The binder covers a mostly helical surface of a ribbon-helix-helix CopG domain-containing protein, where leucine, isoleucine and alanine side chains lie between charged residues. All structures and outcomes described here are computed, and none has been measured.

Target sequence: MAKQKFGAEIIQRVIEKNQTKKREIAQLTLKIDAKLDIALTKLSSALNISKNRLIEDILMESGILQEVEENYYE

Starting minibinder, 76 residues: MSPATRKRLRETRALFREAISTAREAKQYKAADVLEEMEGGITERNLYFMYLLMRVTVRILRPQLAAYRRAMGLPQ

Backbone model:
């Protein structure tokens, strides 16, 4: 049986997925060296992931959140 | 070179080899070629960055190989 409400089920599915993640998202715009951007674009394309995901994963793996909270705010 | 730096170099090269092998097995030859080029650029100065990058890269590639194997009917 075909659905008669286009988009509503997809919108609800997105809402439910975001709620189960319980994650606040911030938007960041970067101005970076062009050679760095080329490298990030090349690798993210080769890995079939977004450049945004690659950058975030690298930053998280660096431990920057833990380092700042444990050492910098004193 | 310090023992800690030597250990990380060994770990990083091992991660590069796993990433390249995983990519090639999944027929992602462009990724493997990019990774080979990057491996040639390891220096003591960029070693920690390359280590982090390869930990991330392997974590991305492993499920991609698993998905490829499922799609092709290959053993896991």

From the binder's second helix, A31 meets target A46, M38 meets target L43, and V34 and E37 engage target K42. From its third helix, L52, L53 and V56 settle around target I58 and E61, while T57, I60, L61 and Q64 gather at target L47. Binder R55 and R59 form salt bridges with target E61. Each change is made to the binder, on the best design so far.

The first design combines Y51F, R55K and T57V and is predicted to be neutral. Lysine keeps the positive charge that pairs with target E61, and valine, shaped much like threonine, still rests against target L47. Binder position 51 has no stable contact with the target in either form.

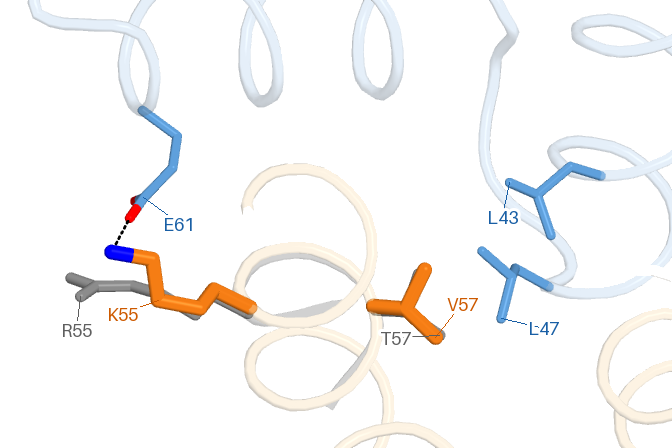
R55K and T57V near target L43, L47 and E61, with old side chains gray, new ones orange and target residues blue. The close-ups each come from a single predicted structure, whose polar contacts are dashed; the discussion ignores those that don't recur across predictions.

With A31V, V34I and L74A, predicted affinity holds level. Binder V31 reaches target L47 as well as A46, I34 stays against target K42, and loop position 74 remains out of contact. The added hydrophobic bulk brings no evident gain.

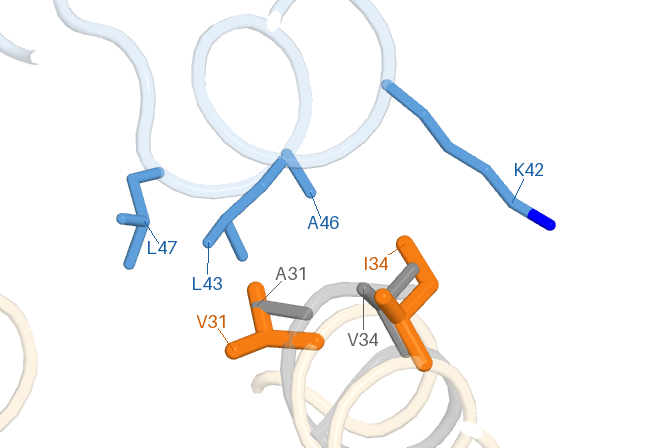
V34I and A31V beside target K42, L43, A46 and L47.

M38F, T57Q and Q64V together come out far behind in the prediction. Beforehand, binder M38 lies against target L43, T57 against target L47, and Q64 donates a hydrogen bond to that leucine's backbone. The variant cannot be placed reliably, so its contacts are unknown. A rigid ring, a longer polar side chain beside a leucine, and a valine unable to make the hydrogen bond are all possible causes.

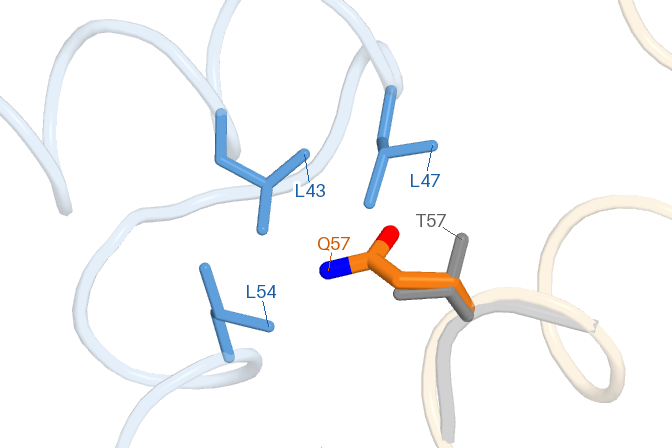
T57Q overlaid on the earlier design's pose, with target L43, L47 and L54.

Combining E37D, L53K and R55V is predicted to be strongly deleterious, and no dependable binding arrangement emerges. Binder L53 ordinarily sits against target L43 and I58, where a lysine would probably bury a charge. Valine cannot replace the salt bridge from binder R55 to target E61, and the shorter aspartate may struggle to reach target K42. These effects cannot be separated.

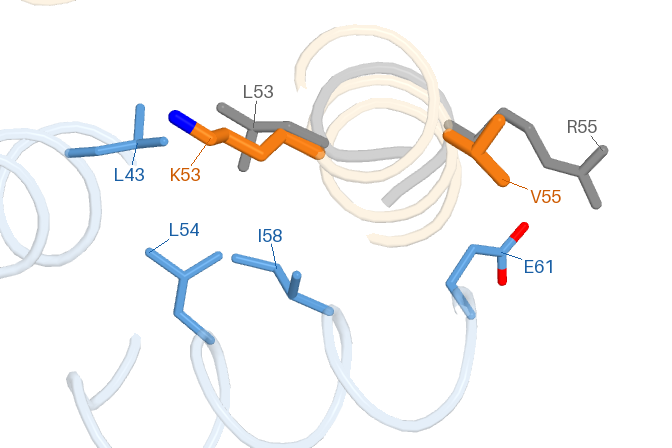
L53K and R55V overlaid on the earlier design's pose, with target L43, L54, I58 and E61.

The next design carries A31S, R55P and L61S, and predicted affinity falls sharply. Its position on the target is uncertain. The serines replace nonpolar side chains that met target A46 and L47, while proline removes a charged partner of target E61 and may distort the binder's third helix, since it has no backbone amide hydrogen to donate.

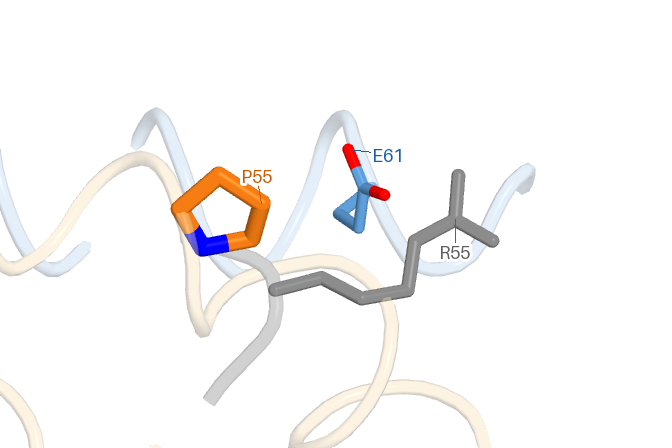
R55P overlaid on the earlier design's pose, with target E61.

R55K alone leaves the prediction essentially unchanged. Like arginine, lysine lies along target E61 and forms a salt bridge with it, which suggests that either long, positive side chain serves here.

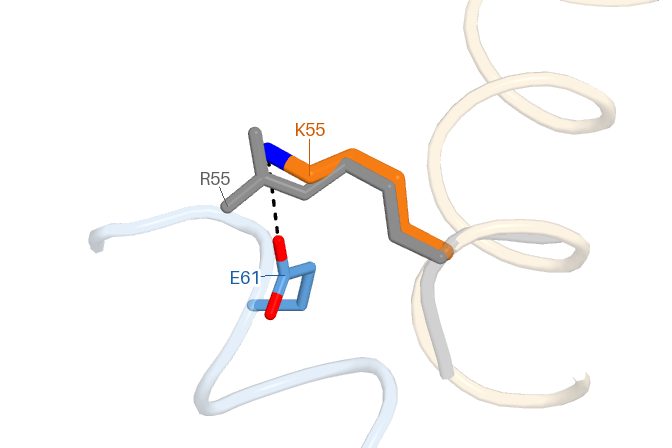
R55K beside target E61.

Pairing K30E with Y48F is expected neither to help nor to hurt. Binder position 30 only grazes target A46 with either charge, and position 48 gives up a faint contact with target S62. Both lie at the margin of this interface, which may explain the tolerance.

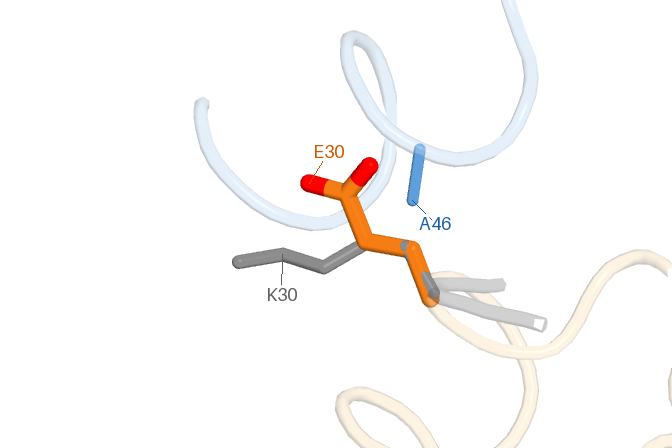
K30E beside target A46.

V34W, L35K and R59G make a design that is far inferior by the score, with no trustworthy placement. In the starting design, binder V34 leans on target K42, L35 brushes target L43, and R59 pairs with target E61. Tryptophan may be too large, lysine brings charge toward a nonpolar patch, and glycine both removes a salt bridge and tends to loosen a helix.

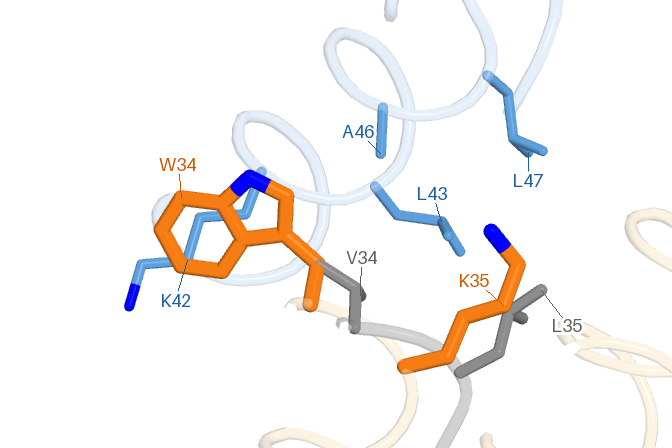
V34W and L35K overlaid on the earlier design's pose, with target K42, L43, A46 and L47.

A31L with R59K comes out level in the prediction. Binder L31 adds target L47 to its contact with A46, and K59 preserves the salt bridge to target E61, but binder Q64 loses its hydrogen bond to the target L47 backbone. Gain and loss may cancel. The starting sequence remains the best design so far.

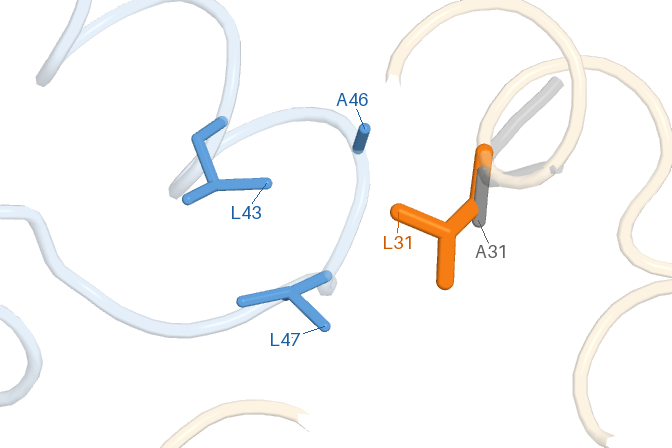
A31L with target L43, A46 and L47, the old binder overlaid on the new pose.

With Q28M and K30R, predicted affinity rises, and both changes are carried forward. Binder position 28, in a loop, and position 30, in the second helix, only skim target A46 before and after, so these contacts do not explain the gain.

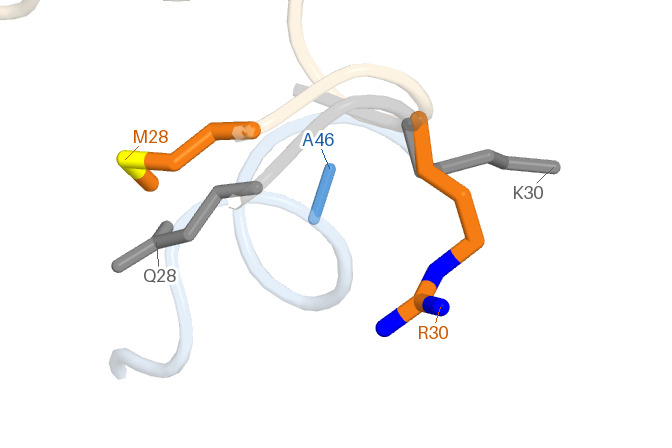
K30R and Q28M beside target A46.

Q64R, added to that design, is predicted to be beneficial and is kept. In this background binder Q64 makes only glancing contact with target L47, whereas R64 forms a hydrogen bond to its backbone. Arginine's greater reach probably makes the carbonyl at the end of the target helix easier to engage.

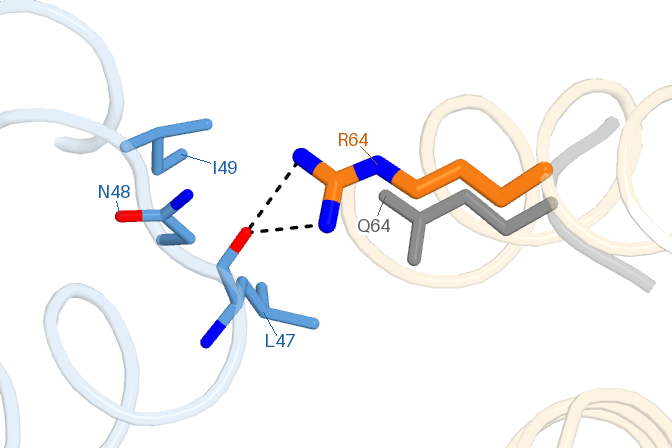
Q64R near target L47, N48 and I49.

V34Y, L35E and L61M are expected to hurt badly, and the modelled complex becomes unreliable. In the best design so far, binder V34 nestles among target K42, L43 and A46, L35 meets target L43, and L61 meets target L47. As with V34W and L35K, a large ring at 34 arrives together with a charge at 35. Crowding or charge burial is plausible, though the methionine may also contribute.

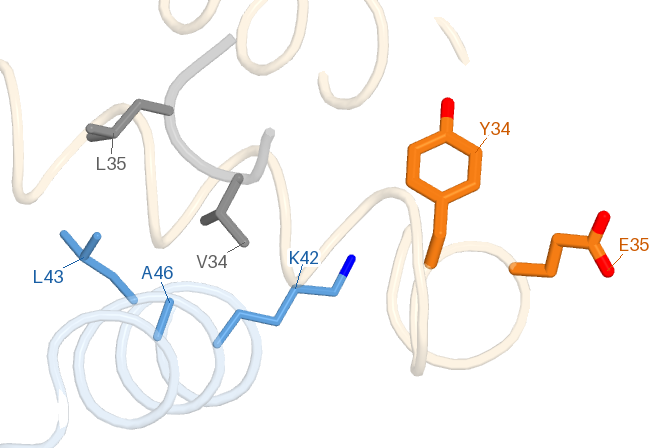
V34Y and L35E overlaid on the earlier design's pose, with target K42, L43 and A46.

The single change F49Y comes out behind in the prediction. Phenylalanine, on the binder's third helix, touches both target L36 and I58, while tyrosine retains only L36. The added hydroxyl probably suits this hydrophobic patch poorly and shifts the ring.

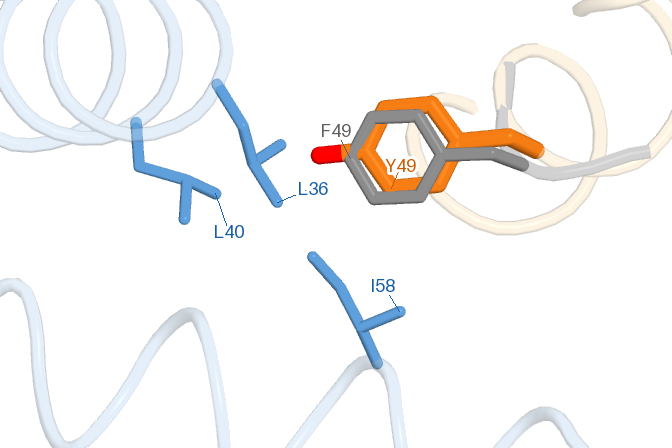
F49Y among target L36, L40 and I58.

A design with M38L, Y48F and R59T is predicted to be neutral and is not adopted. Leucine maintains the contact with target L43. The salt bridge from binder position 59 to target E61 disappears, along with the light touch of position 48 on target S62 and a hydrogen bond from binder R30 to target S45. That bridge appears dispensable here, perhaps because binder R55 remains to pair with the same glutamate.

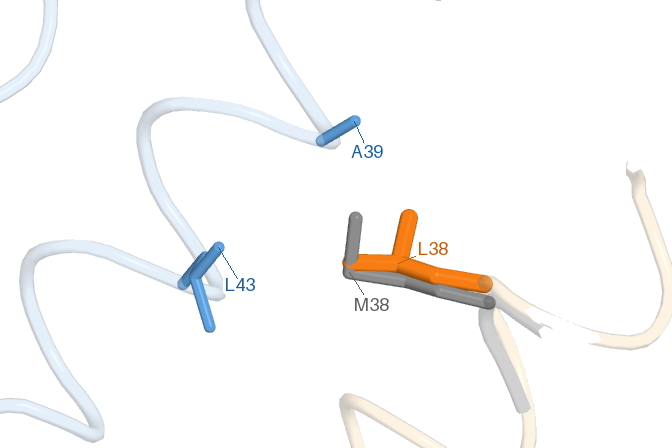
M38L beside target A39 and L43.

R30V is about equal by the score, so arginine stays. Binder R30 forms a hydrogen bond with target S45 and lies against S45 and A46, whereas valine scarcely reaches A46. The bond seems to be worth little, as is common where water can substitute.

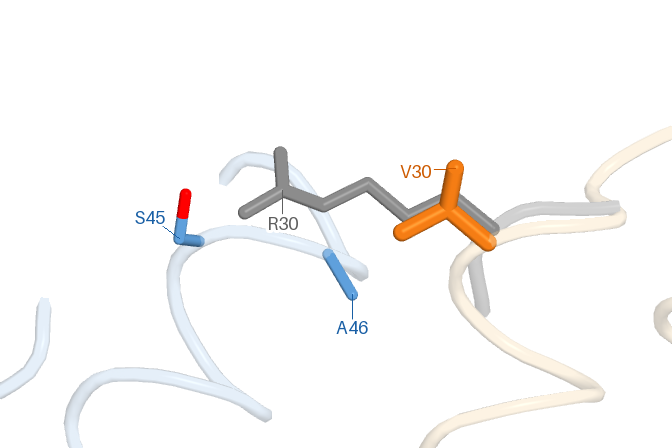
R30V beside target S45 and A46.

Y29H, G41L and M54V come out ahead in the prediction and are retained. Binder L41 gains light contact with target K35 and A39, and M38 now also rests on target A39. Binder position 54 loses its slight contact with target L43, L53 loses contact with target L54, and position 29 has no stable partner either way. Replacing glycine could steady the second helix and extend its packing, but no change is tested alone.

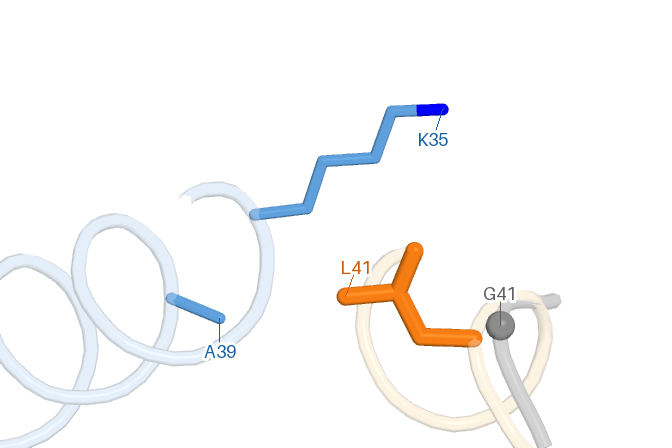
G41L with target K35 and A39, the old binder overlaid on the new pose.

This is the best design overall, carrying Q28M, Y29H, K30R, G41L, M54V and Q64R. It is far ahead of the start in the prediction, and its interface is modelled with confidence.

Final sequence: MSPATRKRLRETRALFREAISTAREAKMHRAADVLEEMEGLITERNLYFMYLLVRVTVRILRPRLAAYRRAMGLPQ

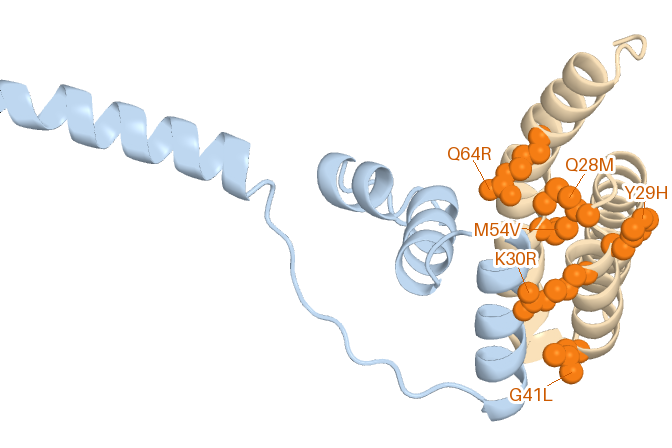
The whole final complex, with the target pale blue, the binder pale orange and side chains that differ from the start as orange spheres.

Against this target, the predictions favor a hydrophobic face spread over two helices. Binder V34, L35, M38 and L53 cover target L43, binder I60 and L61 cover target L47, and binder L52 and V56 pack around target E61. Binder F49 spans target L36, L40 and I58 and is preferred to tyrosine. Similar nonpolar residues, such as isoleucine at 34 or leucine at 38, appear tolerated.

Around that face, the favored design pairs binder E37 with target K42, offers target E61 a positive side chain at binder position 55, and reaches the target L47 backbone with arginine at 64, the only gain traced to a single change. Binder positions 30 and 59 seem more permissive. Q28M with K30R, and Y29H with G41L and M54V, are supported only as groups.

The predictions disfavor combinations that put charge at binder positions 35 or 53, large rings at 34 or 38, glutamine or serine against target L47, or proline or glycine in the third helix. Each of these appears only alongside other changes, so its individual cost remains an inference.